Q: The target is an ASCH domain-containing protein from the Parcubacteria group: MDSKAKKYILRFNQSNADSVYSFETLRRGAKRIETRAATEKYRRIRAGDTLVFVCGENKFERRVKKTSLFRSINAMLRKYRVKDIMPDRFLKKELENAYNSYTGYKDKIKRFGLVAFEIG

The starting binder is a nanobody: EVQLVESGGGLVQPGGSLRLSCAASGFDFDLSMLSWVRQAPGKGLEWVATILQILNIIDYVDSVKGRFTISRDNAKKSLYLQMNSLRAEDTAVYYCARLLLSSRKITYRGQGTLVTVSS

The predicted pose of the binder on its target:
């Protein structure tokens, strides 16, 4: 039986301005919802676990308050606003365009769905 | 609802100065990429200056460097453009705009304020 909180590394690309923006808005506390395609690694993350956000040599930790699984972007947006996920965006299409621009992400979301982490 | 309202335009002589203001509402002001863009008579839109506080970005088109200063007041949710040493070619409608960081596409802009630089 392993009830200890675990740490998971979530990397951000310091060469990409949008990625750095996401990292900084998480660090500042303005972005409180981090999302990933719900592959096996991310589905294992539970409330009480620690996320280690890394961008280049900068890092910080946040505790997971809650996890939620969604089959689709539409399902996720019934619970969260677009701006809660990507603070510089307001339209669903803008969110979809961002996800679709990441290599393989559209297919991963279709296959595995999405996981959202509410962080504290 | 997003609103951007420009003011401060007018007629000014070459070499003069003018300060434009933009009142913003309906979005997270200090988290947004904000720009001034302008449209000279009969021409397309030209990007002038950008500010994004969270990433410490301030940038200008080469033709206005050293003459124009973009700034903001987070308490008033206002964006400013101080324009010094104005030239006839600075004549344009100036727009306050909110951009997407990645694409630099305008997501919202105001109705603009006219700046005329003329004797």
């Amino acid at each position: 039986m392993d009830s200890k909180a675990k740490k998971y590394i979530l990397r951000f690309n310091q060469s990409n301005a949008d990625s750095v923006y996401s990292f900084e808005t998480l660090r500042r506390g303005a972005k409180r919802i981090e999302t990933r395609a719900a592959t096996e690694k991310y589905r294992r993350i539970r409330a009480g676990d620690t996320l280690v956000f890394v961008c280049g040599e900068n890092k910080f930790e946040r505790r997971v308050k809650k996890t939620s699984l969604f089959r689709s972007i539409n399902a996720m947006l019934r619970k969260y606003r677009v701006k809660d996920i990507m603070p510089d965006r307001f339209l669903k299409k803008e969110l979809e365009n961002a996800y679709n621009s990441y290599t393989g992400y559209k297919d991963k979301i279709k296959r595995f769905g999405l996981v959202a982490f509410e962080i504290g | 609802e997003v609103q951007l309202v420009e003011s401060g335009g007018g007629l000014v002589q070459p070499g003069g100065s003018l300060r434009l203001s933009c009142a913003a509402s309906g979005f997270d002001f200090d988290l947004s990429m904000l720009s001034w863009v302008r449209q000279a008579p009969g021409k397309g839109l030209e990007w002038v200056a950008t500010i994004l506080q969270i990433l410490n970005i301030i940038d200008y088109v080469d033709s206005v460097k050293g003459r124009f200063t973009i700034s903001r007041d987070n308490a008033k949710k206002s964006l400013y453009l101080q324009m010094n040493s104005l030239r006839a070619e600075d004549t344009a409608v100036y727009y306050c705009a909110r951009l997407l960081l990645s694409s630099r596409k305008i997501t919202y802009r105001g109705q603009g304020t006219l700046v005329t630089v003329s004797s």

Where does it sit?

A: It covers target helix residues, including Asp18, Tyr21 and Glu94, and the target loop bearing Asp88, Arg89 and Phe90. All three binder CDR loops meet target Tyr21. Numbering is sequential along each chain, not an antibody scheme. All structures and binding effects here are computed predictions, not experimental findings.

Q: Does p.Leu55Val/p.Leu101Val/p.Ser102Gly damage binding?

A: No, predicted binding improves, making this the best design so far. Val55 keeps leucine's contacts. In CDR3, Val101 stays against target Tyr21, trades target Ala17 for Asp18 and Asp88, and hydrogen-bonds to the latter through its backbone. Gly102 gives up serine's hydrogen bonds to target Asp18 and Arg89. No single change can be credited.

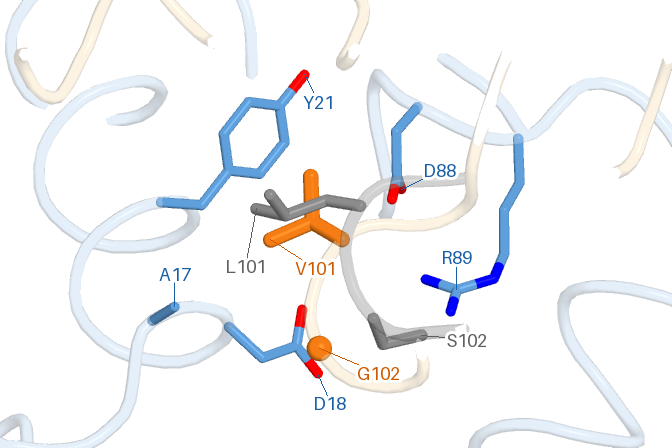
Binder p.Leu101Val/p.Ser102Gly, with old side chains gray, new ones orange, and target residues, including Asp18, Tyr21 and Asp88, blue. In every panel, a dashed line is a polar contact in that particular model; only those that persist from model to model count as bonds in the text.

Q: What is the net effect of adding p.Ser103Thr?

A: Essentially none is predicted, so Ser103 stays. Neither side chain makes a lasting target contact from this CDR3 position, although binder Leu100 picks up target Glu94.

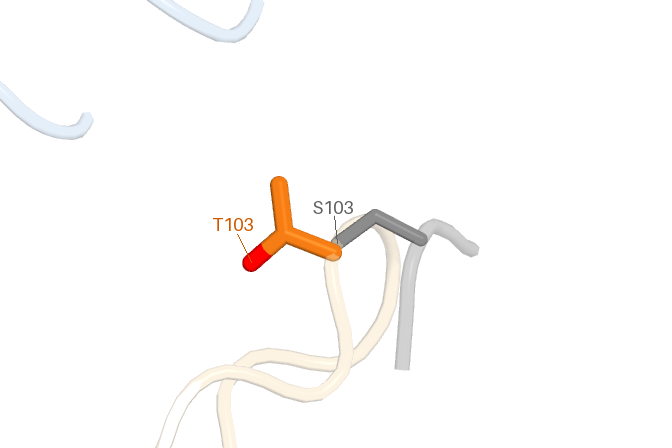
Binder p.Ser103Thr, with no target residue close enough to draw.

Q: Is p.Phe27Ile better than the best design so far?

A: No, they are predicted to be on par, and Phe27 stays. This CDR1 ring only grazes target Phe90, which may explain why losing that contact costs little.

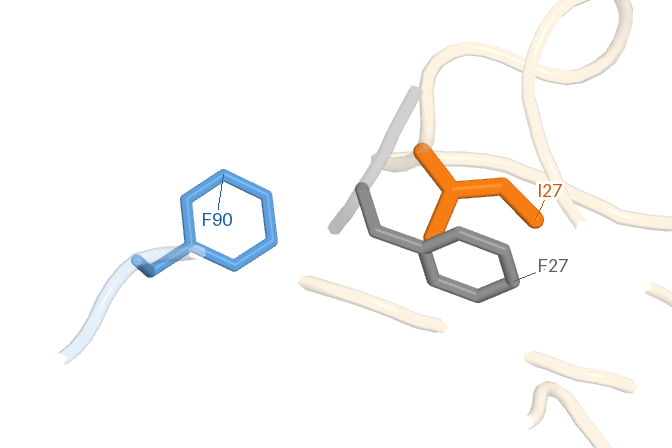
Binder p.Phe27Ile beside target Phe90.

Q: Does p.Leu100Ser lose or gain affinity?

A: It loses predicted affinity. Leu100 in CDR3 rests against target Arg89, whereas the serine design cannot be placed reliably. A small polar group probably cannot replace leucine's packing.

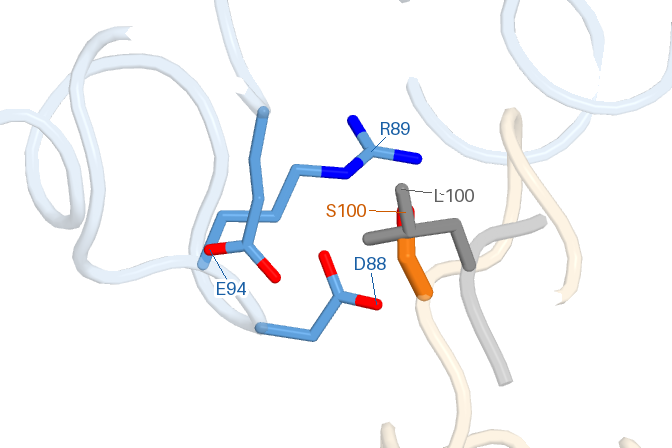
Binder p.Leu100Ser with target Asp88, Arg89 and Glu94.

Q: What's the outcome of p.Arg98Asn/p.Leu100His/p.Val101Thr?

A: A large reduction in predicted binding, with no dependable pose. All three original residues contact target Asp88 or Arg89, so the hold on that loop may be disrupted, though the individual effects cannot be separated.

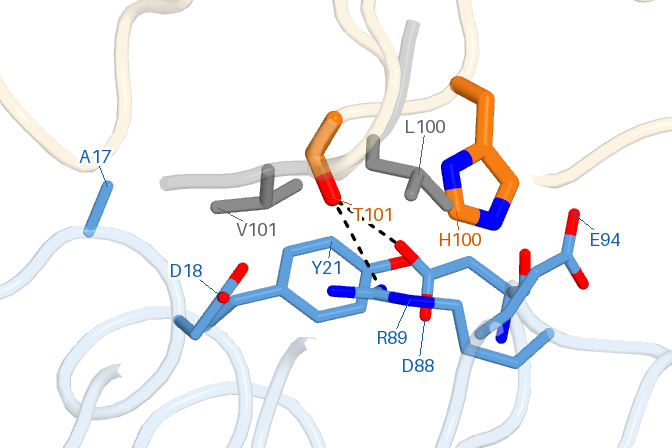
Binder p.Leu100His/p.Val101Thr with target Tyr21, Asp88, Arg89 and Glu94.

Q: Does p.Asp28Tyr/p.Ile54Leu/p.Gly102Asn weaken the interaction?

A: Yes, the modelled interaction weakens, and the binder shifts. Tyr28 reaches target Ala30, Pro87 and Asp88, Asn102 bonds to the backbone of target Asn97, and binder Asp30 forms a salt bridge with target Arg28. However, Leu54 lacks isoleucine's contacts with target Thr25 and Arg28, while binder Leu31 and Leu52 lose their interactions with target Tyr21. The new contacts apparently do not compensate.

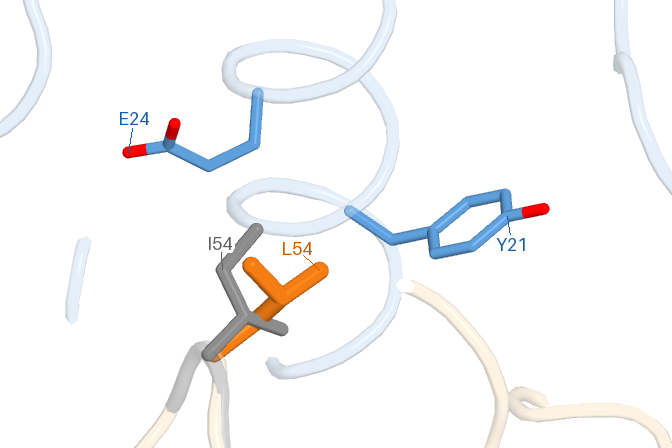
Binder p.Ile54Leu with target Tyr21 and Glu24, the old binder overlaid on the new pose.

Q: Does p.Val101Gly harm binding?

A: It does; predicted binding suffers greatly, and no reliable pose emerges. Val101 lies against target Asp18, Tyr21 and Asp88. Glycine removes that side chain and may also loosen the backbone that bonds to target Asp88.

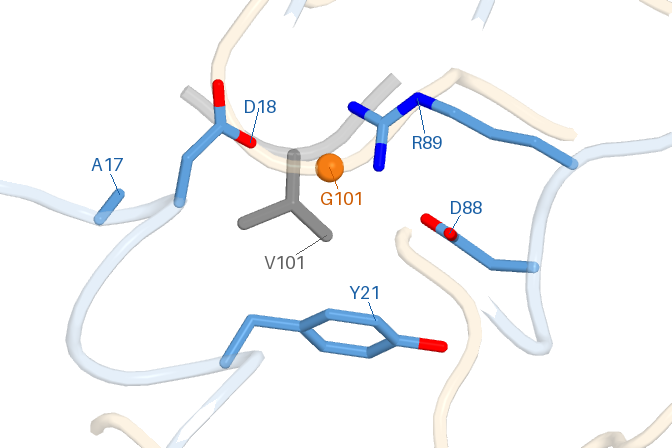
Binder p.Val101Gly with target Asp18, Tyr21 and Asp88.

Q: What is the net effect of p.Lys105Glu?

A: A predicted gain, and the change is carried forward. Neither residue steadily touches the target from this CDR3 position. Elsewhere, binder Leu100 gains target Glu94, and binder Arg98 loses its bond to target Asp88. These contacts do not clearly explain the improvement.

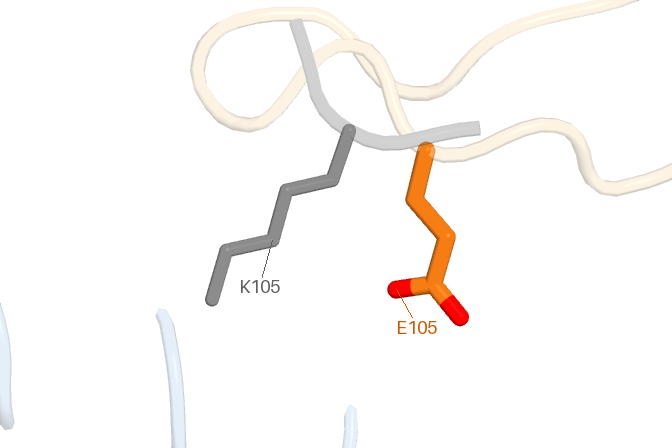
Binder p.Lys105Glu, with no target residue near enough to show.

Q: Does p.Leu100Asn make a better binder than that design?

A: No, a far poorer one is predicted, with no trustworthy placement. Leucine packs against target Arg89 and Glu94. Asparagine is similar in size but polar, suggesting that nonpolar contact with their side-chain carbons matters.

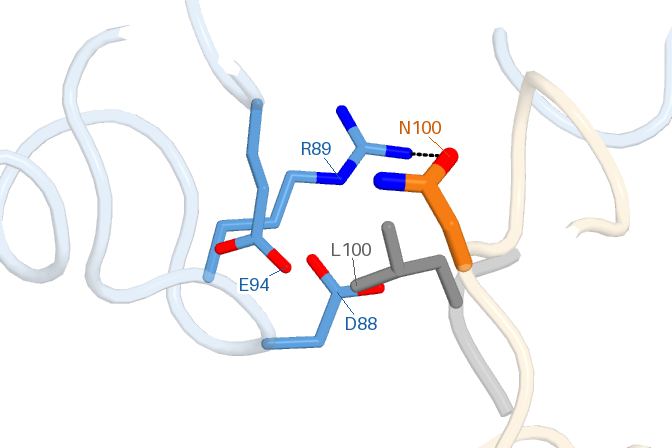
Binder p.Leu100Asn with target Asp88, Arg89 and Glu94.

Q: Does affinity rise or fall with p.Ile57Leu/p.Leu100Tyr/p.Val101Lys?

A: Predicted affinity falls sharply, leaving the pose uncertain. Ile57 only brushes target Ala17, whereas Leu100 and Val101 sit against the target's Asp88–Arg89 loop. A bulky ring and a charge may fit poorly there, but neither is tested alone.

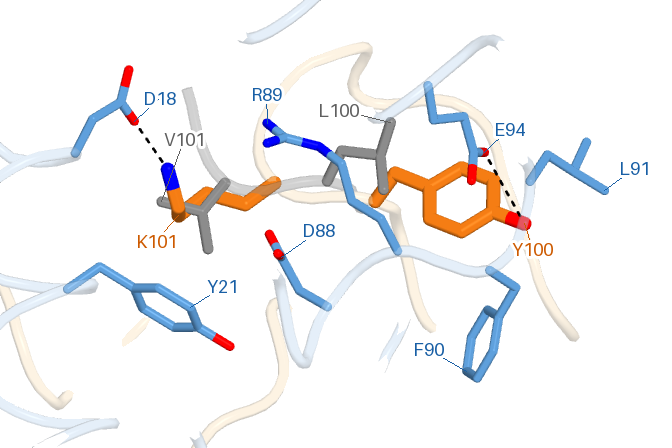
Binder p.Leu100Tyr/p.Val101Lys with target Tyr21, Asp88, Arg89 and Glu94.

Q: What does p.Ser103Thr do now that binder Glu105 is present?

A: It improves predicted binding and joins the best design so far. Where serine had no steady contact, Thr103 hydrogen-bonds to target Arg89 and packs against target Asn97. Binder Glu105 also bonds to that asparagine, and binder Arg98 regains the backbone of target Asp88, although binder Val101 loses its packing there. The same change was neutral alongside Lys105, so its value appears to depend on that neighbour.

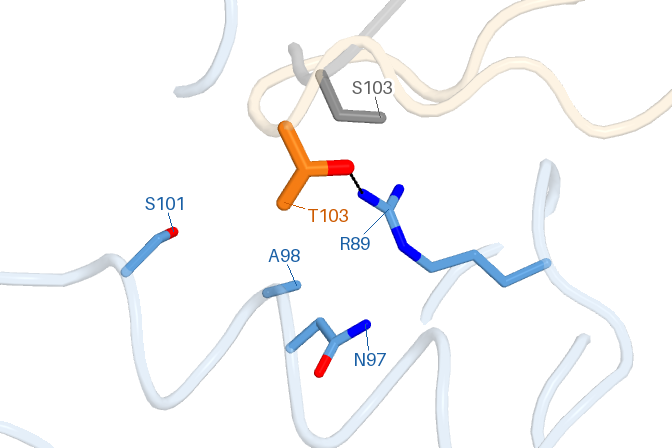
Binder p.Ser103Thr with target Arg89 and Asn97.

Q: Does p.Gly102Ile weaken the interaction?

A: Yes, severely, in the prediction. Isoleucine presses on target Asp18, which glycine hardly reaches, and binder Arg104 gains a salt bridge there. But binder Val101 and Thr103 lose their hydrogen bonds to target Arg89, suggesting that the bulk displaces CDR3.

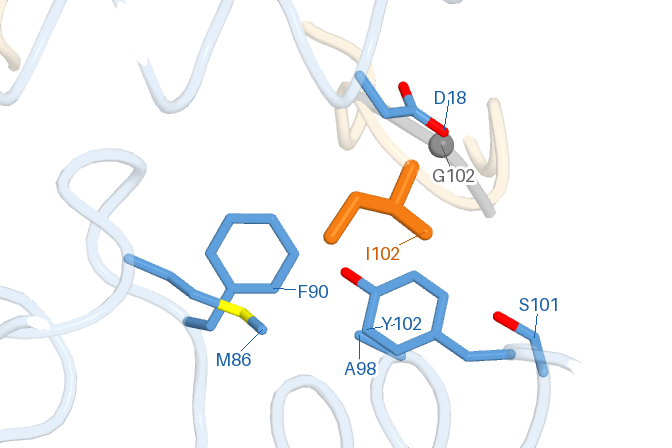
Binder p.Gly102Ile with target Asp18, Ala98, Ser101 and Tyr102.

Q: Is binding damaged by p.Arg98Tyr/p.Val101Tyr/p.Thr107Asn?

A: It is; predicted binding suffers. Both tyrosines preserve their predecessors' hydrogen bonds and add packing, and Asn107 bonds to target Glu94, which threonine only skims. Binder Leu100 loses target Asp88, but otherwise the contacts offer little explanation.

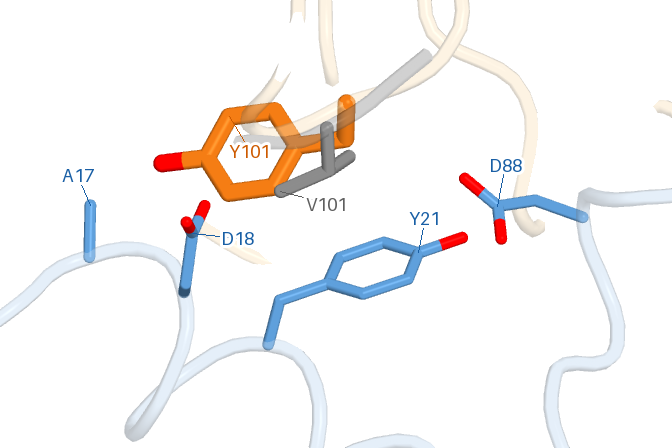
Binder p.Val101Tyr with target Ala17, Asp18, Tyr21 and Asp88.

Q: What is the net result of p.Gly102Lys?

A: A large predicted loss, with no convincing pose. Glycine sits at the edge of target Asp18, so a positive charge might look attractive. Taken with isoleucine, the result suggests that space or backbone flexibility matters more.

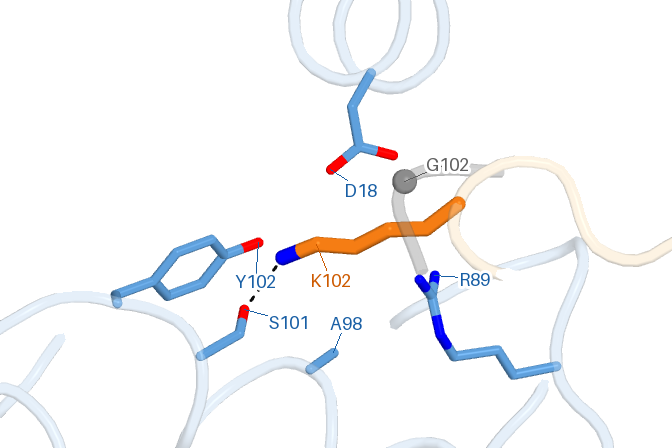
Binder p.Gly102Lys with target Asp18, Arg89 and Tyr102.

Q: Does p.Ile54Asn outperform the best design so far?

A: No, it is predicted to bind far more poorly, and its position is unresolved. Ile54 in CDR2 lies across target Tyr21, Glu24 and Arg28. A polar amide probably covers that ring and those side-chain carbons less well.

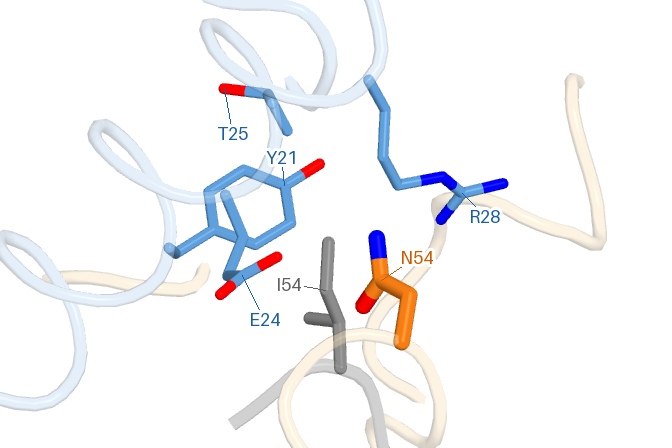
Binder p.Ile54Asn with target Tyr21, Glu24, Thr25 and Arg28.

Q: Does p.Leu100Arg gain or lose affinity?

A: It loses a great deal of predicted affinity, and no pose can be trusted. Leu100 now nestles against target Asp88, Arg89 and Glu94. Despite the two acidic neighbours, arginine may be too long and polar for that spot, and target Arg89 could repel it.

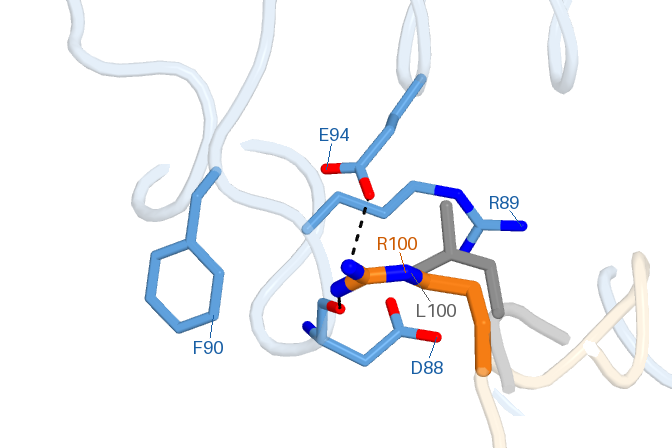
Binder p.Leu100Arg with target Asp88, Arg89, Phe90 and Glu94.

Q: What's the binding outcome of p.Leu52Val?

A: A predicted reduction. Both side chains contact target Tyr21 from CDR2, so the contacts alone do not explain it. The shorter valine may fit the ring less snugly.

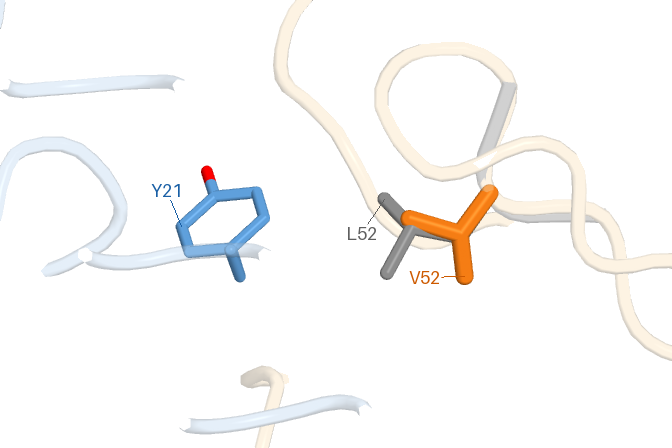
Binder p.Leu52Val beside target Tyr21.

Q: Does p.Leu31Phe/p.Arg98Thr/p.Val101Ile weaken the interaction?

A: Yes, the modelled interaction is far weaker, with no reliable placement. Beforehand, the backbone of Leu31 bonds to target Tyr21, Arg98 reaches the backbone of target Asp88, and the backbone of Val101 bonds to target Asp88 and Arg89. Threonine may fall short, or the larger side chains may crowd the interface, but no one change can be blamed.

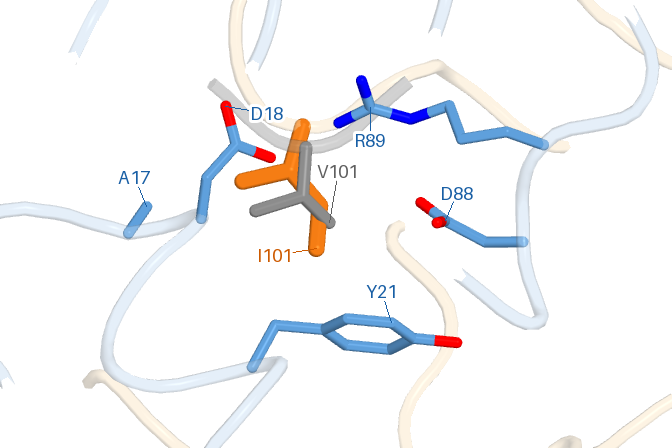
Binder p.Val101Ile with target Asp18, Tyr21, Asp88 and Arg89.

Q: Which design is best overall?

A: The one carrying p.Leu55Val/p.Leu101Val/p.Ser102Gly/p.Ser103Thr/p.Lys105Glu. It is predicted to bind far better than the start, with moderate confidence in its interface.

Its sequence is: EVQLVESGGGLVQPGGSLRLSCAASGFDFDLSMLSWVRQAPGKGLEWVATILQIVNIIDYVDSVKGRFTISRDNAKKSLYLQMNSLRAEDTAVYYCARLLVGTREITYRGQGTLVTVSS

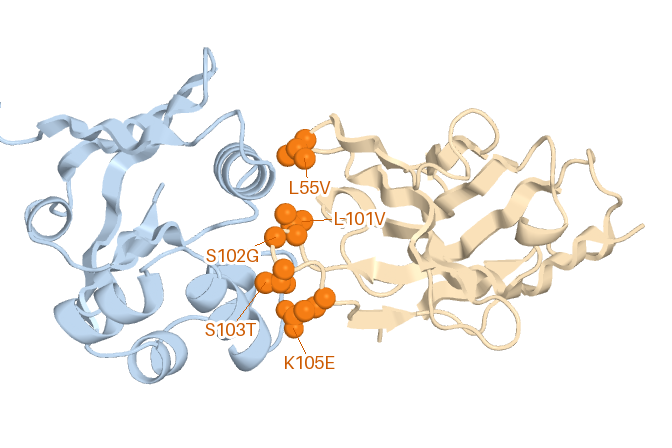
The whole final complex, with the target pale blue, the binder pale orange, and side chains that differ from the start as orange spheres.

Q: What does this target want from a binder?

A: The predictions favor aliphatic side chains around target Tyr21, supplied by binder Leu52, Ile54, Val55 and Val101, plus a backbone hydrogen bond from binder Leu31. At target Asp88 and Arg89, they favor packing by binder Leu100 and hydrogen bonds from binder Arg98 and the Val101 backbone. Further along CDR3, they prefer glycine at 102 and the polar pair Thr103 and Glu105, which together engage target Arg89 and Asn97.

They disfavor polar replacements at binder positions 54 and 100, trimming the side chains at 52 or 101, and bulk at 102. Extra contacts are no guarantee of better predicted binding, especially when the existing hold on target Tyr21 or the Asp88–Arg89 loop is disturbed.